Designing a minibinder against a GrpB family protein

The target is a GrpB family protein, or possibly one domain of it. The site addressed by our 67-residue minibinder spans helices, strands and loops, mixing hydrophobic side chains with charged ones.

Target sequence: MQIVVEDYNPEWEKQFNELKSVYKTKLKHIDIQIEHVGSTSVPGLAAKPIIDIDIIVENQDDVRKVINCLQVLGYEHQGDLGINGREAFKRKSEAVPYVQEYDAWCRHHLYVCIRGIPSLENHLRLRNYLRDNENAVREYGKLKKSLAVKYPNDIDSYIEGKTSFITNILTKVGMSRHVSDITEQNKK

Starting binder: MEEEEEEEEEEEEDDDEEEEVQKYFEKLMARLKSKKSAKSPTVKFVLEFGDTLTKDDIYFLVRILRN

Folding the sequences together gives this model.
């Protein structure tokens, strides 16, 4: 297993939008919001070339409806994997989601999240901070590349090397219940 | 230049990254209980928040950090 960090690629936004269009069409009768999250959603940020996608729903009944629709598209539901309010999915092949126009899709991670869960909120807060902070984006990108060079096969050291940078941001924008109170006020 | 069509990993579109995240998360939770990695920035951050970080919060921190 080797850690990959690439310079920001404008095609990532296009790839996300193509996937988003599929989900919007399939889920048109459900009140959803589709968010591009993770590092590929931040212009200028060096990242692993995998699109992270959160489909946001309002309640558990809608979670069940979305799961069924995603299974029809060819996704395999993995359950919440121990994280309440978030459902994970995987693909058996790059052909998923199955639509006539596409034989294959870029690599992507897909989750369905109930609005308001803390992990979703922290994910969005981090993304929004980075989208608004060009210097932080450059610094984080350099850090990721440096760690990937230094620890190309050591995911634990890669993760540990990023912690202070990321947690400093999360403290500023809200990570825990105490910090979340501050962040919720700032969003208003 | 990216002109080549590659077969690598397309037949295993199962995302091994979720397994990496899960494995790191389990190690982190064990370290939190044992205090073996008190110098780890990740362990230190989680411990500073005491009971205010849920298991879900910690898991998503790991996913963010893997990203």
């Amino acid at each position: 297993m080797q850690i990959v960090v690439e310079d920001y690629n404008p095609e990532w936004e296009k790839q996300f939008n193509e996937l988003k269009s599929v989900y919007k069409t399939k889920l048109k009768h459900i009140d959803i919001q589709i968010e591009h999250v993770g590092s590929t959603s931040v212009p200028g940020l060096a990242a692993k070339p995998i699109i992270d996608i959160d489909i946001i729903v309002e309640n558990q009944d809608d979670v069940r409806k979305v799961i069924n629709c995603l299974q029809v598209l060819g996704y395999e539901h993995q359950g919440d994997l121990g994280i309440n309010g978030r459902e994970a999915f995987k693909r058996k092949s790059e052909a998923v989601p199955y639509v006539q126009e596409y034989d294959a899709w870029c690599r992507h991670h897909l989750y369905v999240c109930i609005r308001g869960i803390p992990s979703l909120e922290n994910h969005l807060r981090l993304r929004n901070y980075l989208r608004d902070n060009e210097n932080a984006v450059r610094e984080y990108g350099k850090l990721k590349k440096s760690l990937a060079v230094k620890y190309p096969n050591d995911i634990d050291s890669y993760i540990e090397g990023k912690t202070s940078f990321i947690t400093n941001i999360l403290t500023k924008v809200g990570m825990s219940r105490h910090v979340s109170d501050i962040t919720e006020q700032n969003k208003k | 230049m990216e002109e080549e069509e590659e077969e690598e990993e397309e037949e295993e579109e199962d995302d091994d990254e979720e397994e990496e995240v899960q494995k790191y998360f389990e190690k982190l939770m064990a370290r939190l209980k044992s205090k073996k990695s008190a110098k780890s920035p990740t362990v230190k951050f989680v411990l500073e928040f005491g009971d205010t970080l849920t298991k879900d919060d910690i898991y998503f921190l790991v996913r963010i950090l893997r990203n």

None of these binders has been made or assayed, so all structures and outcomes are computed. Each design is compared with the baseline, the best design up to that point. Replacements are always in the binder.

Design 1 makes two replacements in helix 3, L61Q and L65E. L61 grazes target I166, T167 and L170, while L65 nestles against target I159, K162, T163 and I166. What do polar side chains do here?

Prediction: The modelled interface deteriorates sharply, and the binder cannot be placed reliably. Burying a charge among the isoleucines is probably costly, though L61Q may contribute.

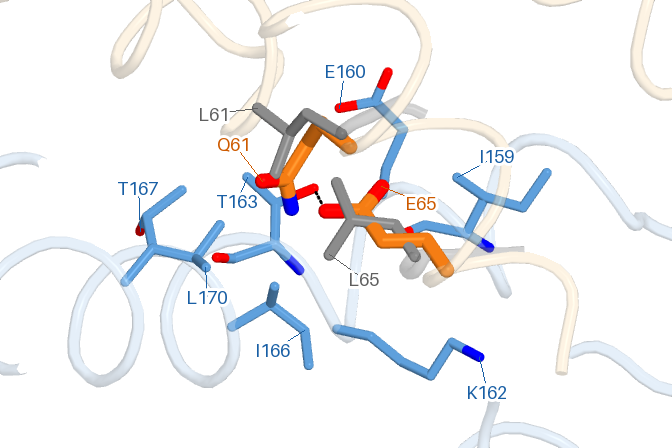
L65E and L61Q near target I159, I166 and L170, with old side chains gray, new ones orange and target residues blue. Here and below, any dashes link polar atoms that lie close in one sampled model; the description keeps to bonds found in a majority of the models.

Design 2 carries T52V, at a loop threonine that lightly contacts target R177. How does exchanging its hydroxyl for a methyl group affect binding?

Prediction: It ranks worse. The valine rests against target V179, but a polar group may suit the neighborhood of R177 better.

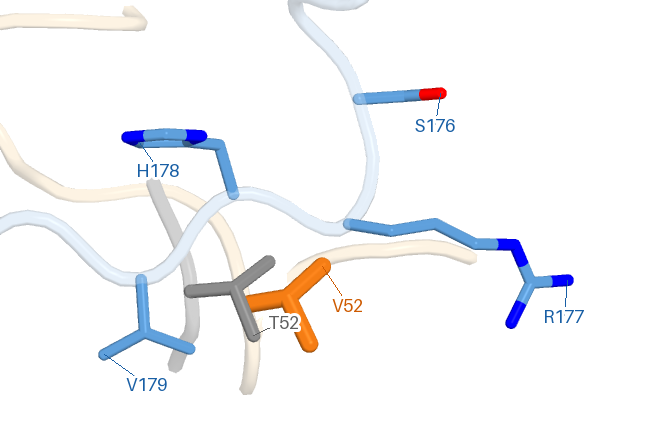
T52V beside target R177, H178 and V179.

Design 3 combines D56L and L65V in helix 3. D56 lies against target I83 and hydrogen-bonds to the backbone of target N84; L65 occupies the patch around target I159 and I166. How do these aliphatic side chains fare?

Prediction: Predicted affinity decreases, and the pose is uncertain. Leucine cannot make the side-chain hydrogen bond and valine has less reach, so either could be responsible.

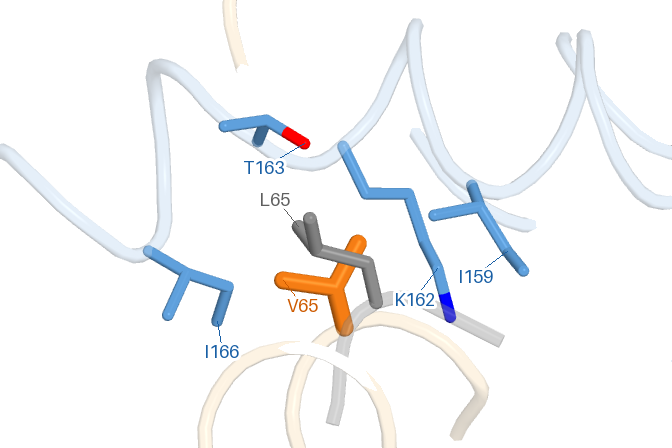
L65V with target I159, K162, T163 and I166.

Design 4 pairs E13N with T42V. E13, in helix 1, brushes target R107, and T42, in helix 2, hydrogen-bonds to target E160 and T163. What follows?

Prediction: The ranking is essentially unchanged. N13 contacts target M1 and R107, while V42 leans on T163 without the hydrogen bonds. Threonine's shape may matter more than its hydroxyl, unless N13 offsets a loss.

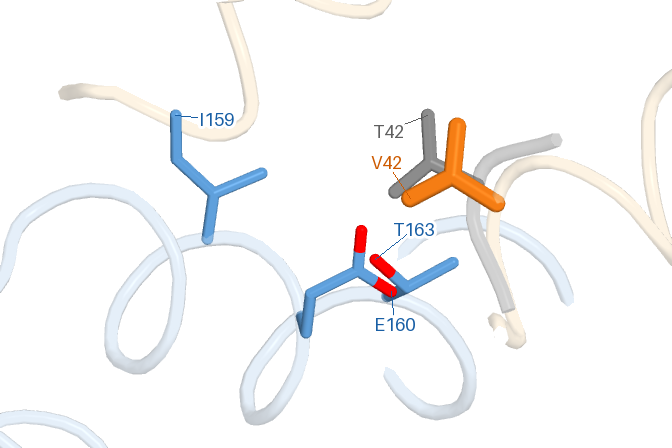
T42V beside target I159, E160 and T163.

Design 5 introduces D15S and T42R. D15, in helix 1, has no persistent partner, and T42 bonds to target E160 and T163. What happens with an arginine near that glutamate?

Prediction: The pair is predicted to impair binding severely, leaving no dependable pose. Arginine may be too bulky here despite its complementary charge, although D15S cannot be excluded.

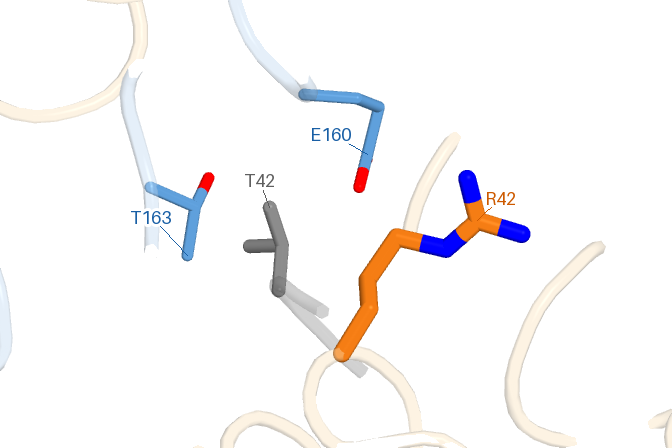
T42R laid onto the earlier design's pose, with target E160 and T163.

Design 6 brings together E17K and L65A. E17, in helix 1, forms a salt bridge with target K48, and L65 covers target I159 and I166. How does the interface respond?

Prediction: It ranks far worse, with no trustworthy placement. Lysine would face a like charge, and alanine would leave the hydrophobic patch largely uncovered. Both are plausible causes.

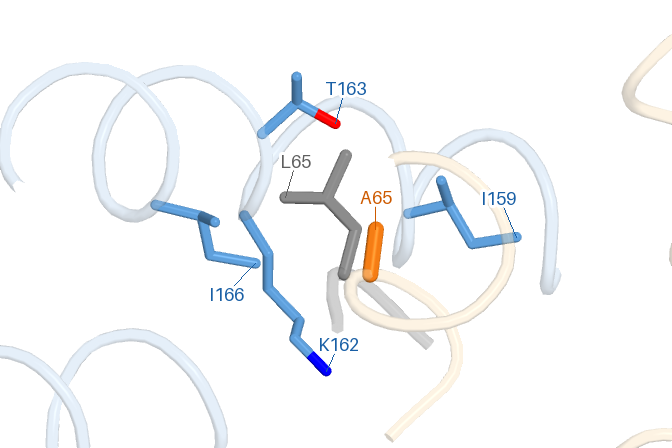
L65A with target I159, K162, T163 and I166.

Design 7 contains T42S and Y59F. T42 bonds to target E160 and T163, while Y59, in helix 3, rests on target I83. What is the effect of removing a methyl from one and a hydroxyl from the other?

Prediction: The modelled interface deteriorates and the pose becomes doubtful. Serine lacks the branch that threonine and valine share, which may matter, but Y59F is not tested alone.

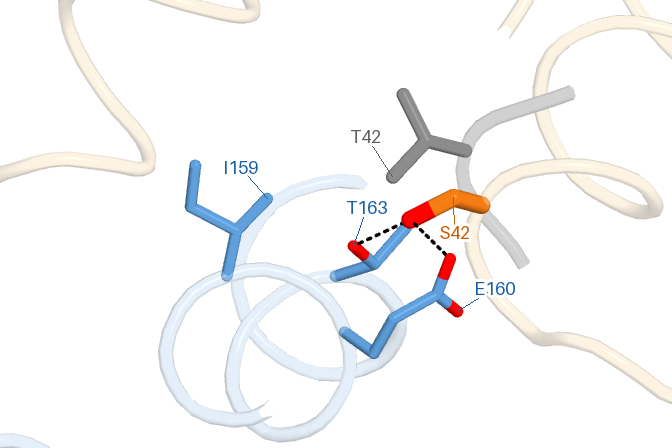
T42S near target I159, E160 and T163.

Design 8 has E13M and F49P. E13 skims target R107, and F49, in helix 2, makes no lasting target contact. What do these peripheral replacements do?

Prediction: Predicted affinity falls, and no clear pose emerges. Proline may disrupt helix 2, though the methionine's share is unknown.

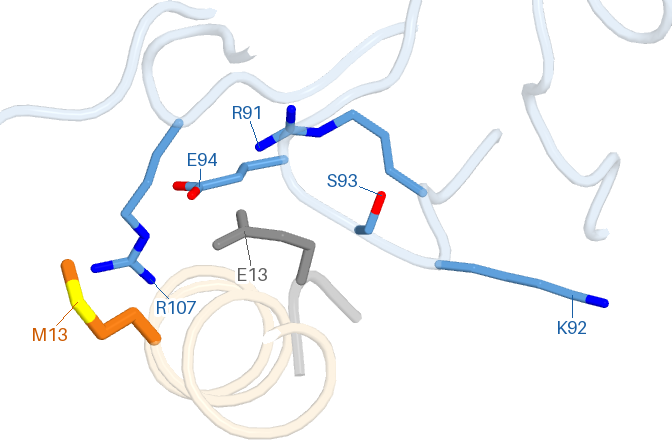
E13M laid onto the earlier design's pose, with target R91, E94 and R107.

Design 9 makes the replacement R63Y in helix 3. R63 lies against target Y111 and hydrogen-bonds to it, with target R86 close by. How does tyrosine compare?

Prediction: The modelled interface improves, and this becomes the baseline. Y63 keeps both interactions with Y111 and adds a hydrogen bond to target D52. Removing a positive charge beside R86 probably helps too.

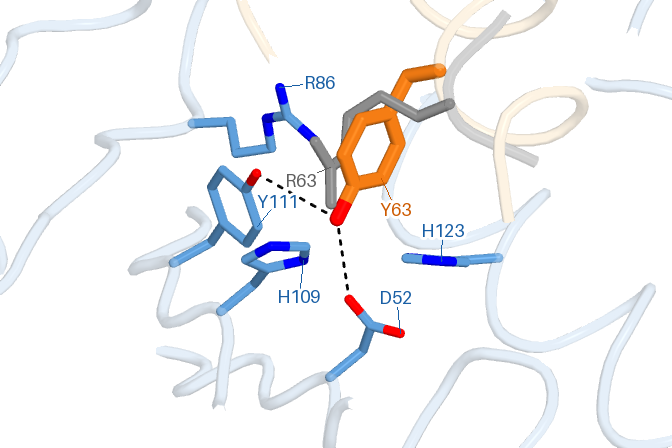
R63Y among target D52, R86, H109, Y111 and H123.

Design 10 shortens a helix 1 side chain with E7D. E7 makes only glancing contact with target K92. Does its length matter?

Prediction: The ranking holds about level, so the baseline stays. D7 has no steady partner, and binder Y63 loses its hydrogen bond to target Y111. Position 7 seems to contribute little.

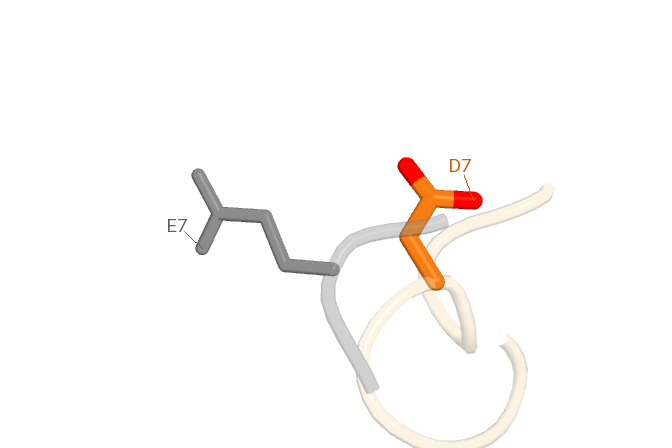
E7D with the old binder laid onto the new pose, and no target residue close enough to be drawn.

Design 11 joins D56S and R66A in helix 3. In the baseline, D56 bonds to the backbone of target N84 and touches target H178. R66 loosely borders several target residues, including Y111, I155, I159 and K162. What comes of smaller side chains?

Prediction: Predicted affinity increases, and both replacements are carried forward. S56 retains the N84 bond, while A66 sits against I159 and bonds through its backbone to target K48. Some contacts disappear elsewhere, including the salt bridge from binder R31 to target E160. Shedding a bulky positive group near the target's lysines may help, but neither replacement is isolated.

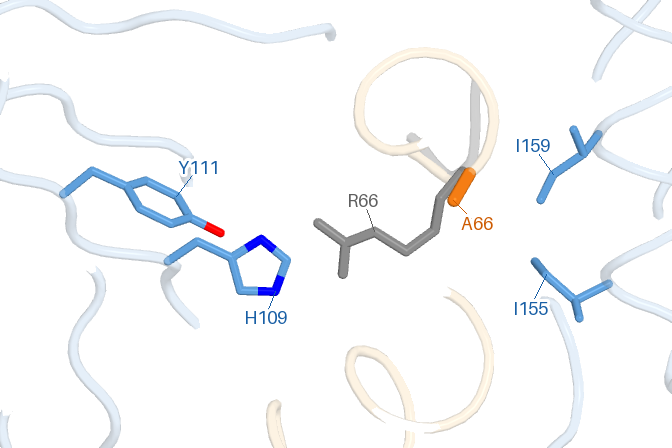
R66A near target H109, Y111, I155 and I159.

Design 12 exchanges aromatics with Y24F and F60W. Y24, in helix 1, lies across target D156, I159 and E160, hydrogen-bonding to E160. F60, in helix 3, meets target I83, S119 and H123. How do the new rings perform?

Prediction: Predicted affinity scarcely moves, and neither is kept. F24 preserves the packing without the hydrogen bond. W60 additionally reaches target N122, L170 and M175 and bonds to the S119 backbone. Gains and losses may cancel, or both may be small.

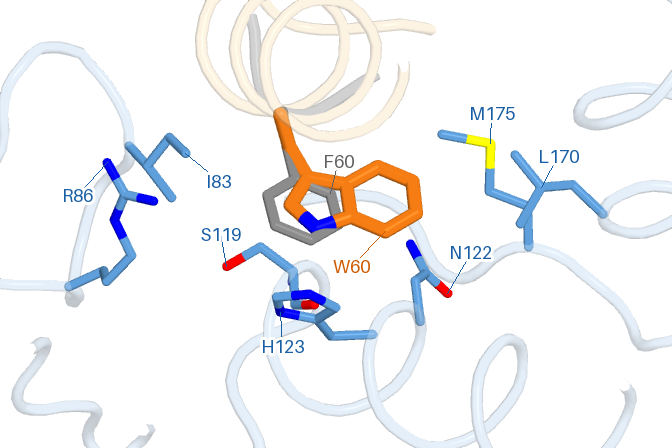
F60W among target I83, S119, N122, H123, L170 and M175.

Design 13 applies L53E and N67Y. L53, in a loop, contacts target M175, and the terminal N67 hovers near target K48, H109 and K162, among others. What is the result?

Prediction: This design ranks worse. Y67 settles against H109, but E53 gives up M175 and only brushes target R177. Losing that hydrophobic contact may outweigh anything the tyrosine adds.

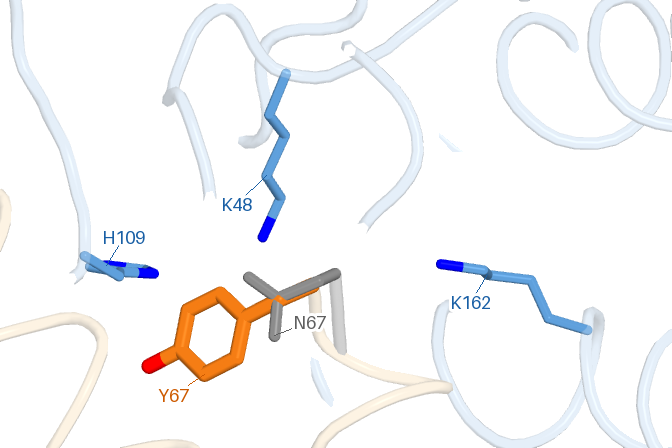
N67Y with target K48, H109 and K162.

Design 14 alters helix 3 with K55R and Y59M. K55 has no regular target partner, and Y59 rests on target I83. How does this pair compare?

Prediction: It is predicted to improve binding and becomes the baseline. R55 still lacks a partner, M59 keeps the I83 contact, and binder S56 now also lies against target N84. Flexible methionine may fit this loop better, though the contacts do not settle which replacement helps.

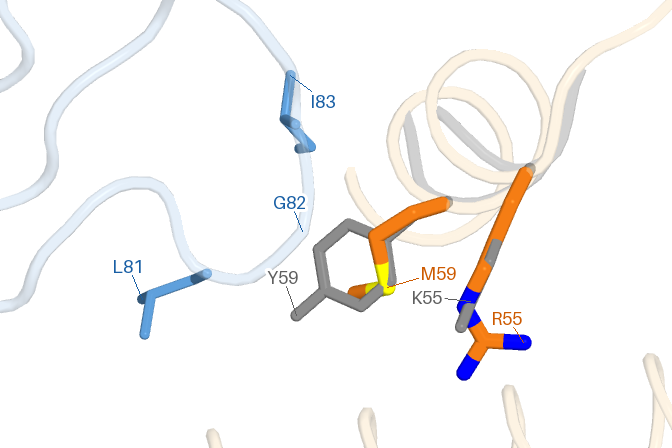
Y59M and K55R near target L81, G82 and I83.

Design 15 carries E10Q in helix 1, where E10 forms a salt bridge with target R91. What does neutralizing it do?

Prediction: The modelled interface is about as good as before, and the baseline stands. Q10 merely grazes target E94 and R107. The bridge may be worth little because water competes for such charges.

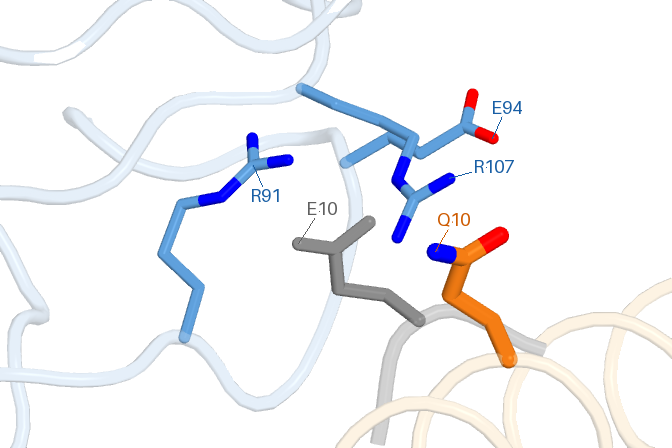
E10Q with target R91, E94 and R107.

Design 16 introduces Y24M. The tyrosine spans target D156, I159 and E160 and hydrogen-bonds to E160. How does methionine behave here?

Prediction: Predicted affinity decreases. M24 retains only I159, while binder A66 loses its I159 contact and binder N67 its backbone bond to target K162. Since the design with phenylalanine held level, the broad ring probably matters more than the hydroxyl.

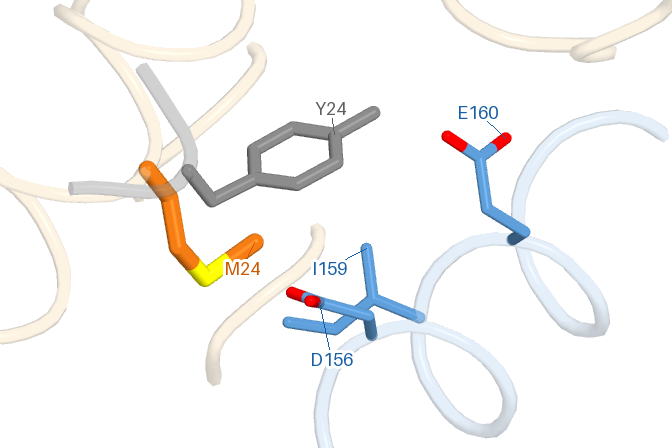
Y24M beside target D156, I159 and E160.

Design 17 places E7Y and E11K in helix 1. E7 now lies against target K92 and S93, and E11 just reaches target K90. What happens without these acids?

Prediction: The ranking barely shifts, and neither replacement is adopted. Neither new residue holds a target contact, suggesting again that this end of the helix adds little.

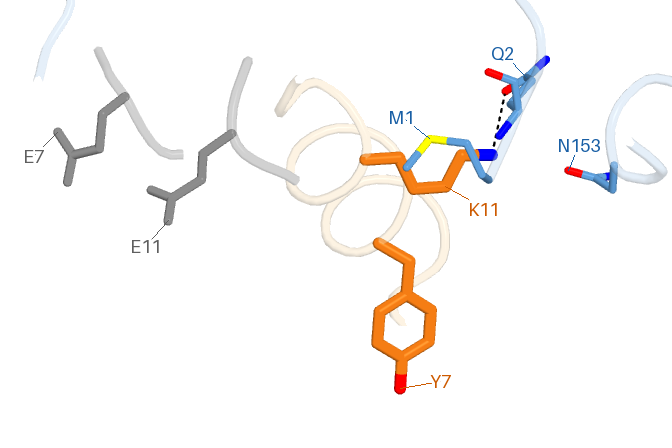
E11K and E7Y with the old binder laid onto the new pose, showing target M1, Q2 and N153.

The best overall is design 14, carrying K55R, D56S, Y59M, R63Y and R66A. It ranks far better than the start, and its interface is predicted with confidence.

Final binder: MEEEEEEEEEEEEDDDEEEEVQKYFEKLMARLKSKKSAKSPTVKFVLEFGDTLTRSDIMFLVYILAN

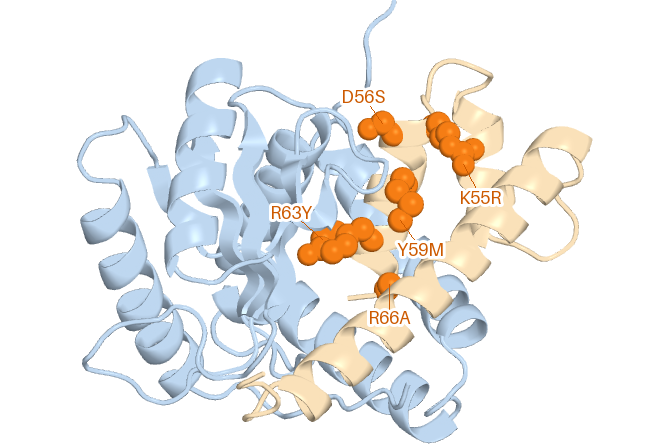
The final complex, with the target pale blue, the binder pale orange and side chains that differ from the start as orange spheres.

The predictions favor an interface carried mainly by binder helix 3. They favor leucine at 65 against target I159 and I166, although every alternative came with a second replacement. Position 63 prefers tyrosine to arginine, bonding to target D52 and Y111. Aromatic 60 and methionine 59 cover target I83, and small residues at 56 and 66 succeed together, with serine bonding to the target's N84 backbone.

Elsewhere in the binder, the models favor an aromatic ring at 24, threonine rather than valine at 52, and, more tentatively, a small branched residue at 42, leucine at 53 and an acid at 17 facing target K48. Positions 7, 10 and 11 appear tolerant. The predictions argue against shrinking or charging 65, adding bulk at 42, putting proline in helix 2, and placing positive side chains beside target R86 or K48.